Engineer: The target is the lysozyme inhibitor LprI-like N-terminal domain-containing protein from Chromatiaceae.

Target sequence: MQRCASQRYQTADARLNRVYRRLLSQLPSERRAKLRTAQRAWMEFRDKHLDFVVSSVEGGTMAPVLSLSEKAAMTERRAKELEGWLE

Starting minibinder: SLEELEEEGSLSDSERQELYDKPFDSPPPPKIARMIEENDEENQESLEKMLALAKSQGASMEALKRIVKLFQESRVLAYKAFGALQNAMVN

The predicted pose of the binder on its target:
Amino acid sequence: MQRCASQRYQTADARLNRVYRRLLSQLPSERRAKLRTAQRAWMEFRDKHLDFVVSSVEGGTMAPVLSLSEKAAMTERRAKELEGWLE
Amino acid sequence: SLEELEEEGSLSDSERQELYDKPFDSPPPPKIARMIEENDEENQESLEKMLALAKSQGASMEALKRIVKLFQESRVLAYKAFGALQNAMVN
């Protein structure tokens, strides 16, 4: 379970990084700074959401797997969201 | 509706009232409000399931309040992240 979640996350992270770089290349420099700010805000949201998700299991042996699985899902959703802005 | 949420470790009405705070000082923009509404049913069901599980495992009211606080903080950050993306992409 942990290995599958790790592979899922690595795939989602690569997808997100690729679309993020493509969006940065499409934007004028002024809007690039705004996109970087948006991505930092998303990472802050992601980290707080993971804190919420694991708060119900309080450090059990399944907490790392649950956290990684949710991180992968969030990263997939973010990648799809950014891809909607590509042209 | 008169649904009770007290079955099988569910939260009582008084526990829900104590746990849930006013979420915002002002309403979000209409577009963001619609996206929140589309997510709220799933998010609220997930929160209530997590609280009920924690309660069934012996969590104190303080622990339950911490779970709710983390949820609310994550929702505020979600709204900010969405707004920042809209600002970057819509100008």
């Amino acid at each position: 379970m942990q290995r599958c979640a790790s592979q899922r996350y690595q795939t989602a992270d690569a997808r997100l990084n690729r679309v993020y770089r493509r969006l940065l290349s499409q934007l004028p420099s002024e809007r690039r700074a705004k996109l970087r700010t948006a991505q930092r805000a998303w990472m802050e949201f992601r980290d707080k959401h993971l804190d919420f998700v694991v708060s119900s299991v309080e450090g059990g042996t399944m907490a790392p797997v649950l956290s990684l699985s949710e991180k992968a899902a969030m990263t997939e959703r973010r990648a799809k969201e950014l891809e909607g802005w590509l042209e | 509706s008169l649904e009770e949420l007290e079955e099988e470790g569910s939260l009582s009405d008084s526990e829900r009232q104590e746990l849930y705070d006013k979420p915002f000082d002002s309403p979000p923009p209409p577009k963001i409000a619609r996206m929140i509404e589309e997510n709220d049913e799933e998010n609220q069901e997930s929160l209530e399931k997590m609280l009920a599980l924690a309660k069934s495992q012996g969590a104190s009211m303080e622990a339950l309040k911490r779970i709710v606080k983390l949820f609310q903080e994550s929702r505020v950050l979600a709204y900010k992240a969405f707004g920042a993306l809209q600002n970057a992409m819509v100008n």

Analyst: Every structure and binding outcome here is computed, not measured.

Engineer: Is the binder mutation E73->R an upgrade or a downgrade?

Analyst: A large predicted downgrade. Binder E73, on helix 4, lies against target K48 and forms a salt bridge with it. Arginine puts a positive charge beside that lysine, which may be why the mutant has no reliable binding pose. The starting design remains the baseline.

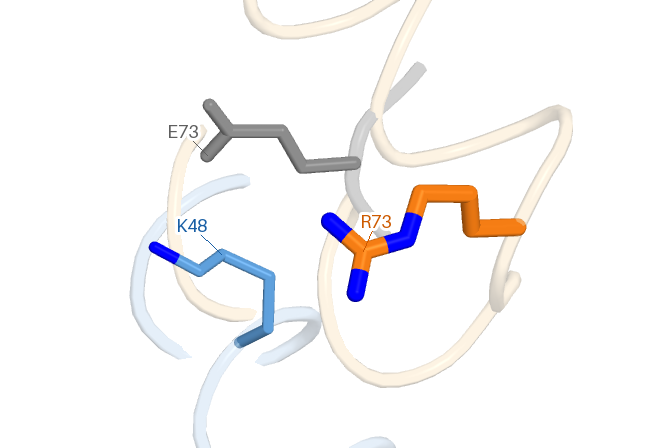
E73->R overlaid on the earlier pose near target K48, with the old side chain gray, the new one orange and target residues blue. Throughout, dashed lines are the polar contacts of just the one model drawn; the discussion ignores those that don't recur across predictions.

Engineer: Would S10->K outcompete the baseline for the target?

Analyst: Plausibly not; they look evenly matched in the predictions. This binder loop position makes no lasting target contact as serine or lysine, so the added charge has no evident partner. The baseline keeps serine.

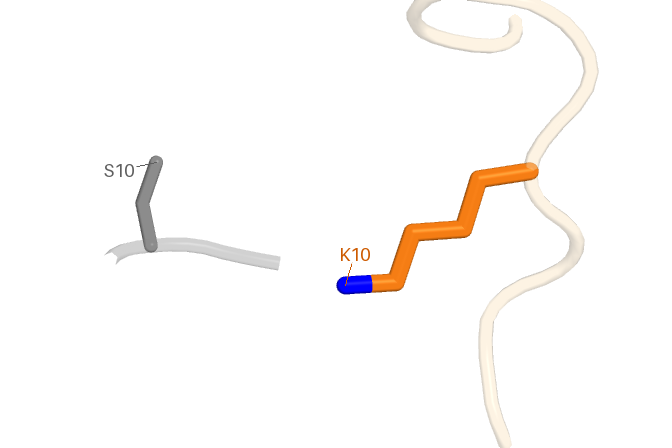
S10->K, with no target residue close enough to draw.

Engineer: Does A84->L + A88->V damage the interface?

Analyst: Yes, predicted binding suffers badly, and no dependable pose emerges. On helix 4, binder A84 rests on target A38, while binder A88 touches target K34 and L35 and hydrogen-bonds through its backbone to target R31. Larger side chains may crowd this close approach, though neither mutation can be blamed individually.

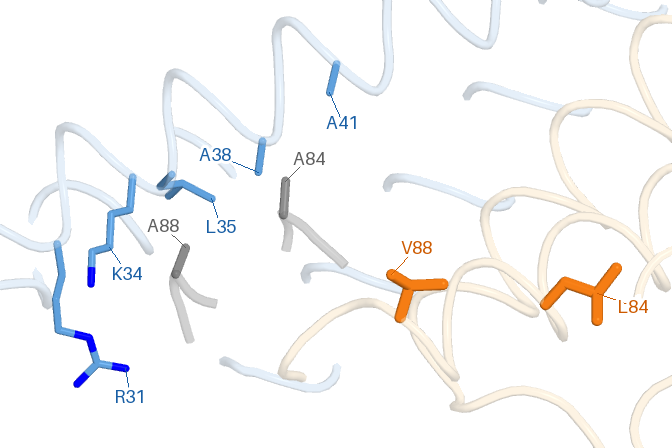
A84->L + A88->V overlaid on the earlier pose near target R31, K34, L35 and A38.

Engineer: Is S74->Y + L85->M harmful or helpful?

Analyst: Neither, the predictions suggest. Both sit on helix 4. Tyrosine keeps the serine's contacts with target K48 and H49 and adds F45 and F52. Methionine retains target L82 and trades E81 for L35, A38 and W85. The broader contact brings no evident gain, so the baseline stays.

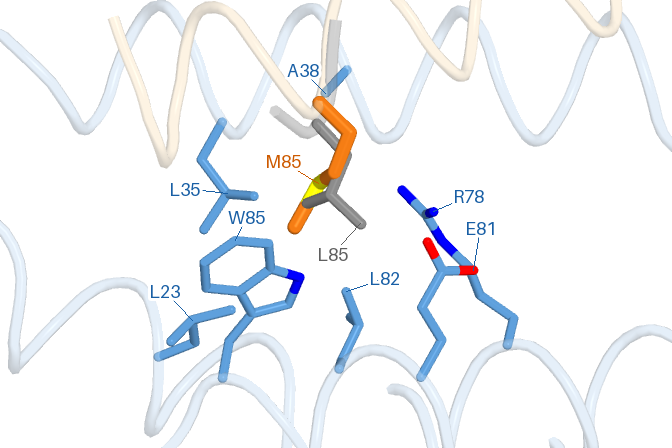
L85->M among target L35, A38, E81, L82 and W85.

Engineer: How would you categorise L85->W + M89->Y for affinity?

Analyst: Strongly affinity-reducing, as modelled. Binder L85 contacts target E81 and L82, and binder M89 nestles against target L27 and W85, with a backbone hydrogen bond to R31. The mutant cannot be placed with confidence. Two rigid aromatic side chains may be too much for this end of helix 4.

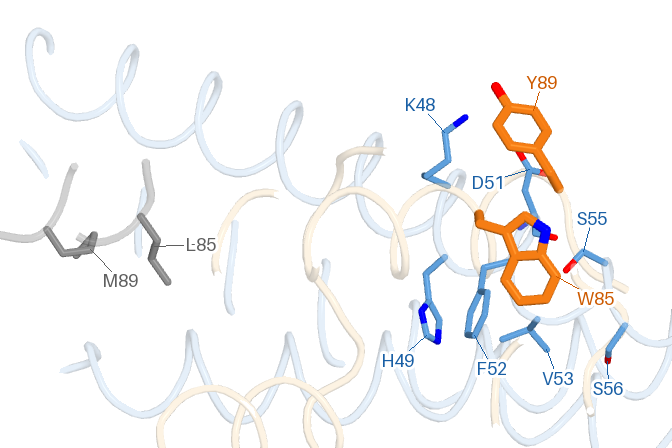
L85->W + M89->Y overlaid on the earlier pose, with target K48, H49, D51 and F52 among the residues drawn.

Engineer: Is F71->S + A81->L an upgrade or a downgrade?

Analyst: A steep predicted downgrade, with no trustworthy pose. On helix 4, binder F71 meets target F52, and binder A81 fits against target A41 and W42. Serine removes a hydrophobic ring, while leucine adds bulk where a methyl group sat. Either could be responsible.

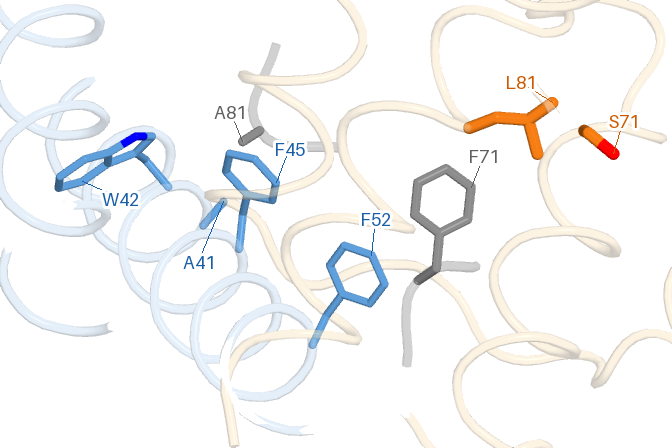
F71->S + A81->L overlaid on the earlier pose near target A41, W42, F45 and F52.

Engineer: Would N43->Q + Q72->K outcompete the baseline?

Analyst: Yes, the predictions suggest it would, and it becomes the new baseline. On helix 3, binder N43 has no stable contact, but the longer glutamine reaches target F45. Position 72, on helix 4, makes none either way. Binder K31 gains a hydrogen bond to the backbone of target G84, and binder K31 and I32 both meet target W85. Helix 4 gives up contacts with target D51 and L82. Closer engagement of helix 3 may explain the pair's benefit.

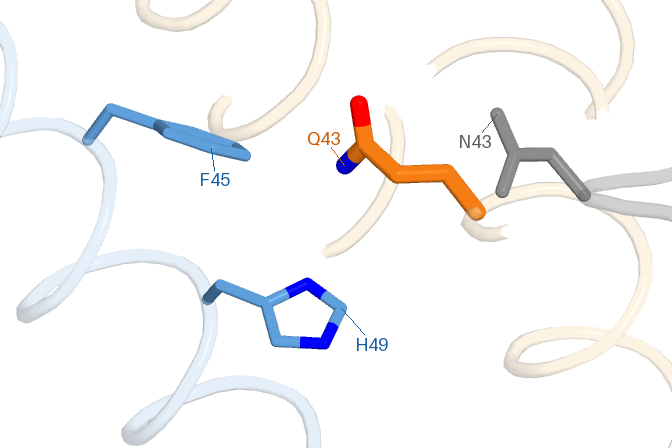
N43->Q beside target F45 and H49.

Engineer: Does E48->K + K49->E damage the interface?

Analyst: Yes, predicted binding suffers. Neither helix 3 position holds a steady target contact before or after the charge swap. However, binder K31 and I32 let go of the target's G84 and W85 patch, while helix 4 regains target D51 and L82. The effect seems indirect, and the baseline stands.

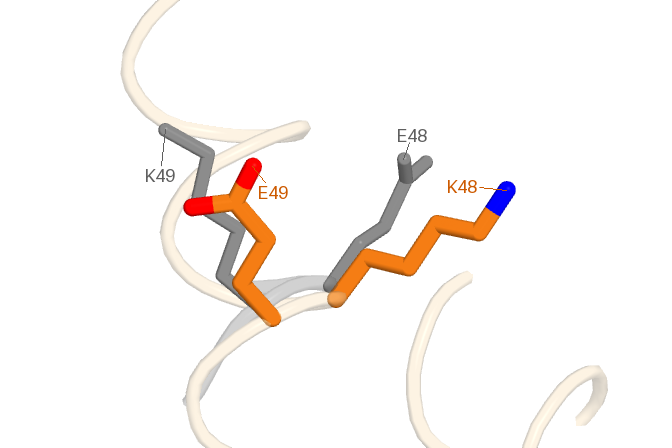
E48->K + K49->E, with no target residue within drawing range.

Engineer: Is K31->V + N39->V harmful or helpful?

Analyst: Very harmful, going by the predictions, which settle on no reliable pose. Valine cannot reproduce the side-chain hydrogen bond from binder K31 to the backbone of target G84, and has less reach toward target W85. Binder N39 only grazes target F45. Valine also suits helices poorly, so two of them could unsettle helix 3.

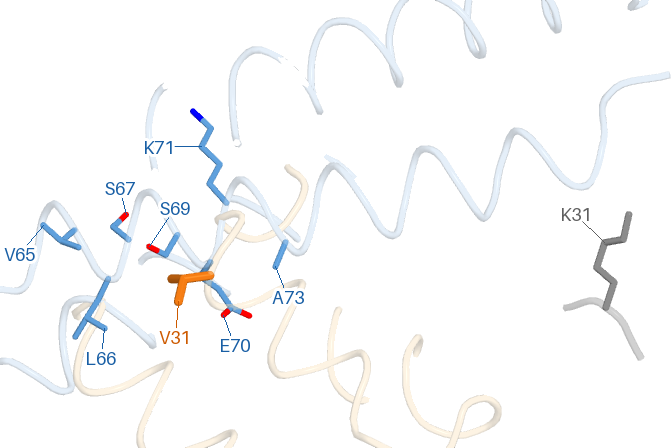
K31->V overlaid on the earlier pose, with target L66, S69, E70 and K71 among the residues drawn.

Engineer: Which affinity category fits E6->L + L70->K?

Analyst: Affinity-enhancing, by prediction, and this mutant becomes the baseline. Position 6, on helix 1, has no steady target contact in either form. On helix 4, binder L70 touches target F52. Lysine keeps that contact, adds target D51 and S55, and forms a salt bridge with D51. Its hydrocarbon stem and charged tip seem suited to a ring beside an acid, although this pair alone cannot assign credit.

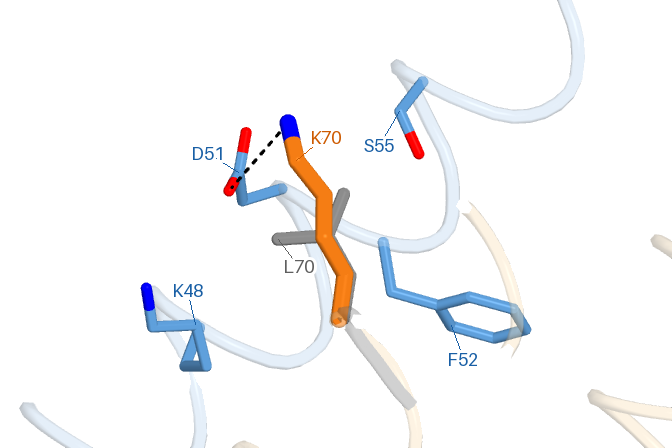
L70->K beside target K48, D51, F52 and S55.

Engineer: Is R34->K + K70->L an upgrade or a downgrade?

Analyst: A major predicted downgrade. Leucine keeps target F52 but gives up S55 and the D51 salt bridge. Binder position 34, on helix 3, has no lasting contact either way, yet that helix loosens: binder M35, E42 and Q43 lose target W85, R77 and F45, respectively. The damage may extend beyond the missing charge pair.

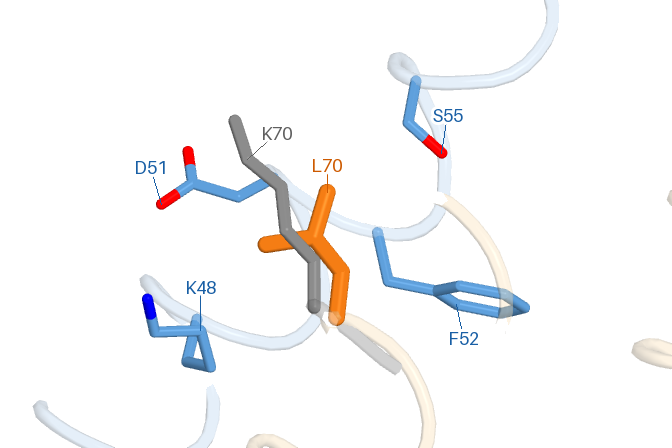
K70->L near target K48, D51, F52 and S55.

Engineer: Would A81->D outcompete the baseline?

Analyst: No, it is predicted to lose by a wide margin, with no convincing pose. Binder A81 sits against target A41 and W42. Aspartate brings extra size and charge to that nonpolar spot and is a poor helix former. Together with the earlier leucine mutant, this suggests that the site prefers a small side chain.

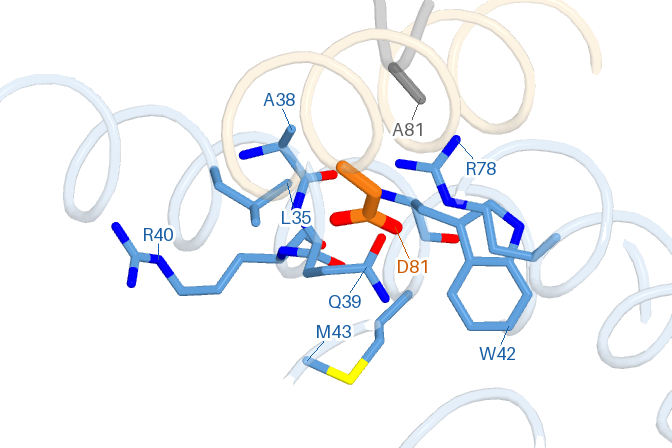
A81->D overlaid on the earlier pose, with target L35, A38, W42 and R78 among the residues drawn.

Engineer: Does Q43->E + K70->L damage the interface?

Analyst: Yes, predicted binding suffers severely, and the mutant's placement is uncertain. Glutamate puts a charge where binder Q43 lies on the ring of target F45, and leucine cannot form the salt bridge to target D51. Weakening both helices at once could explain the result.

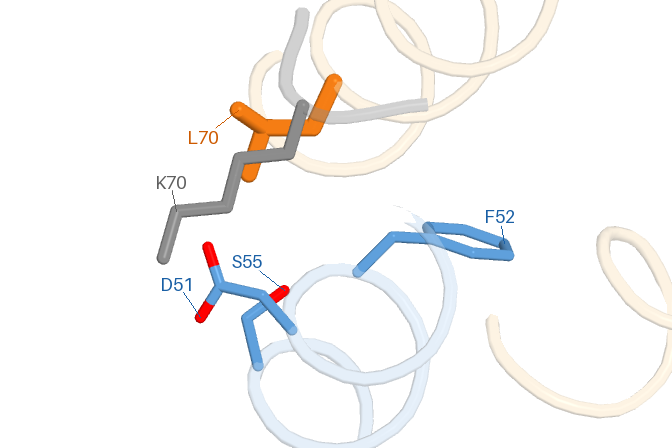
K70->L overlaid on the earlier pose near target D51, F52 and S55.

Engineer: Is E38->N + L85->F harmful or helpful?

Analyst: Neither, as modelled. On helix 3, binder E38 just brushes target R77, and asparagine makes no steady contact. Phenylalanine at 85 turns leucine's glancing contacts with target L35, A38, L82 and W85 into firmer packing, while binder K70 loses its packing against target D51. Again, more contact at 85 comes without a net gain, so the baseline is unchanged.

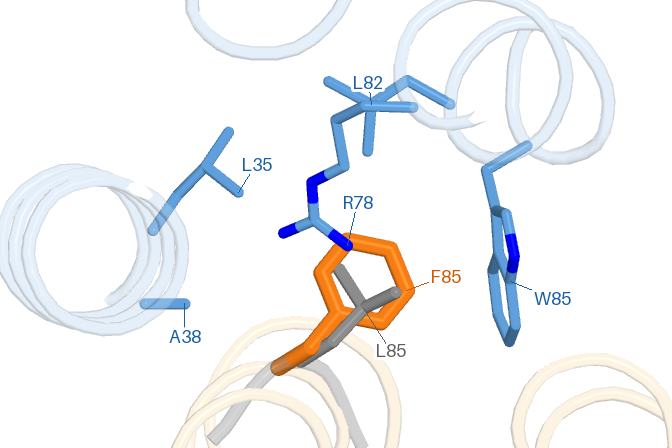
L85->F among target L35, A38, R78, L82 and W85.

Engineer: How do you categorise S46->K + A84->L?

Analyst: Sharply affinity-reducing in the predictions. On helix 3, binder S46 skims target H49, F52, V53 and E70, whereas lysine forms a salt bridge with that glutamate. Leucine at 84 still touches target A38. Helix 4 picks up contacts with target E44 and R31, but binder K31 and I32 leave the target's G84 and W85 patch. The added bulk may shift the binder, costing more than the salt bridge returns.

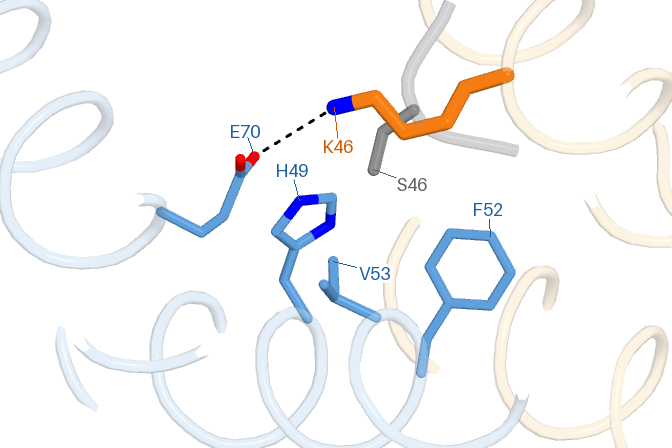
S46->K near target H49, F52, V53 and E70.

Engineer: Is P23->G an upgrade or a downgrade?

Analyst: A predicted upgrade, and it becomes the baseline. Neither residue at this helix 2 position contacts the target steadily, though binder K31 now also rests against target G84. Replacing rigid proline with flexible glycine might let the binder settle differently, but the contacts do little to explain the gain.

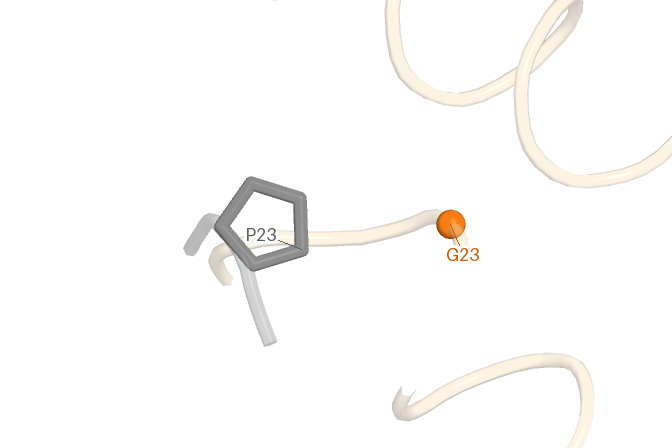
P23->G, with no target residue near enough to show.

Engineer: Would K70->L on its own outcompete the baseline?

Analyst: No, it is expected to lose. Leucine touches target D51 and F52 but loses S55 and the salt bridge. Binder L85 gains target E81 and L82, while binder K31 releases target G84 and W85. This single mutation isolates the lysine's predicted value, which plausibly comes from pairing with D51.

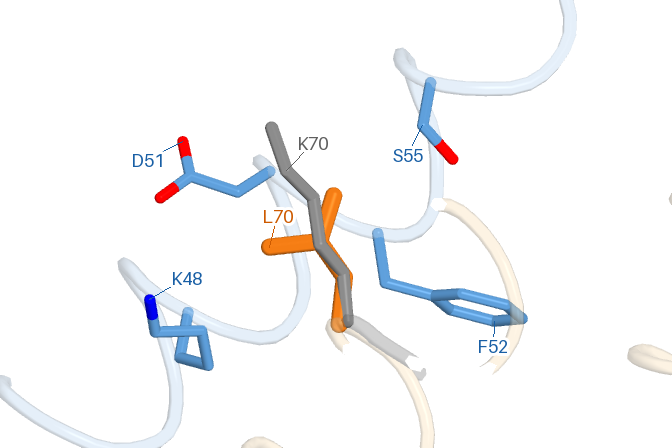
K70->L alongside target K48, D51, F52 and S55.

Engineer: Does K49->M + Q57->R damage the interface?

Analyst: Yes, predicted binding suffers. On helix 3, methionine loses the faint contact of binder K49 with target L66. Binder Q57 grazes target S56, V57 and M62, whereas arginine lies against V57 and hydrogen-bonds to its backbone. Helix 4 gains contacts too, but binder K31 loses target G84 and W85, which may outweigh those additions.

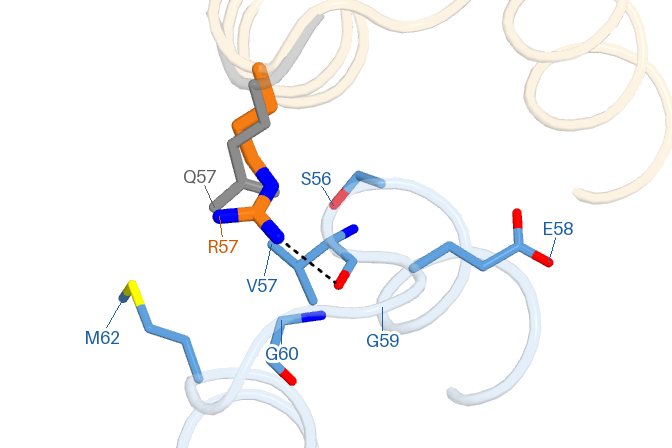
Q57->R near target S56, V57, E58 and M62.

Engineer: Is K70->L + V90->S harmful or helpful?

Analyst: Harmful, according to the predictions. The salt bridge to target D51 disappears. At the end of helix 4, binder V90 covers target W85, but the small, polar serine only brushes target R31. Binder K31 again loses its hold, although binder R66 gains a salt bridge to target E58. K70->L alone also falls behind, so the serine's share is unclear.

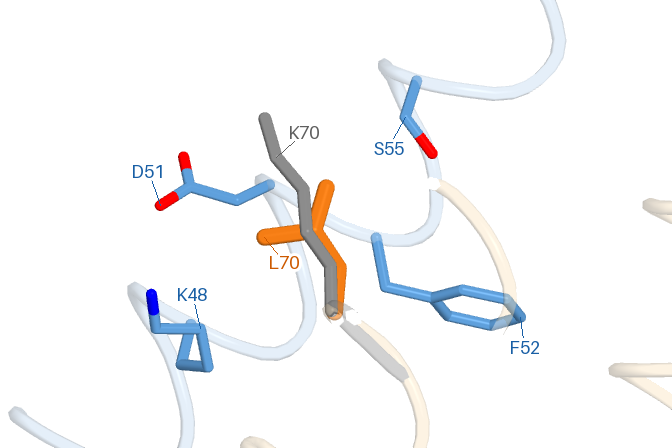
K70->L next to target K48, D51, F52 and S55.

Engineer: Which design comes out best overall?

Analyst: The one carrying E6->L + P23->G + N43->Q + L70->K + Q72->K. It is predicted to bind far better than the starting design, with a confidently modelled interface.

Final sequence: SLEELLEEGSLSDSERQELYDKGFDSPPPPKIARMIEENDEEQQESLEKMLALAKSQGASMEALKRIVKKFKESRVLAYKAFGALQNAMVN

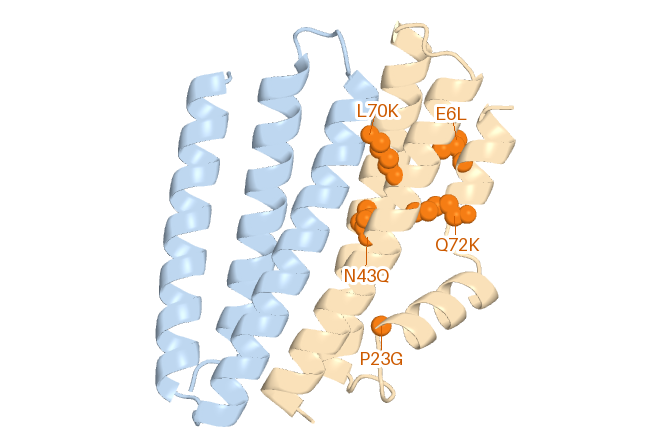
The final complex, with the target pale blue, the binder pale orange and side chains that differ from the start as orange spheres.

Engineer: What does this target want from a binder?

Analyst: The predictions favor two helices sharing the interface. On helix 4, they favor complementary charges: binder K70 for target D51, and binder E73 for target K48. Hydrophobic binder L47, M50, I67 and F71 gather around target F52, while binder M89 and V90 cover target W85. Small alanines appear to suit binder positions 81, 84 and 88, though the evidence at 84 and 88 comes from paired mutations.

On helix 3, the favored design has binder Q43 lying on target F45 and hydrogen-bonding to target H49. A long hydrogen-bond donor, binder K31, reaches the backbone of target G84 and joins binder I32 and M35 against target W85. Several weaker mutants lose the K31 contacts.

The predictions argue against a positive charge at binder position 73, leucine in place of lysine at 70, and charge or probably bulk at 81. Larger side chains at 74 and 85 can be tolerated without evident gain, and a new salt bridge or hydrogen bond appears to offer little when existing contacts are lost with it.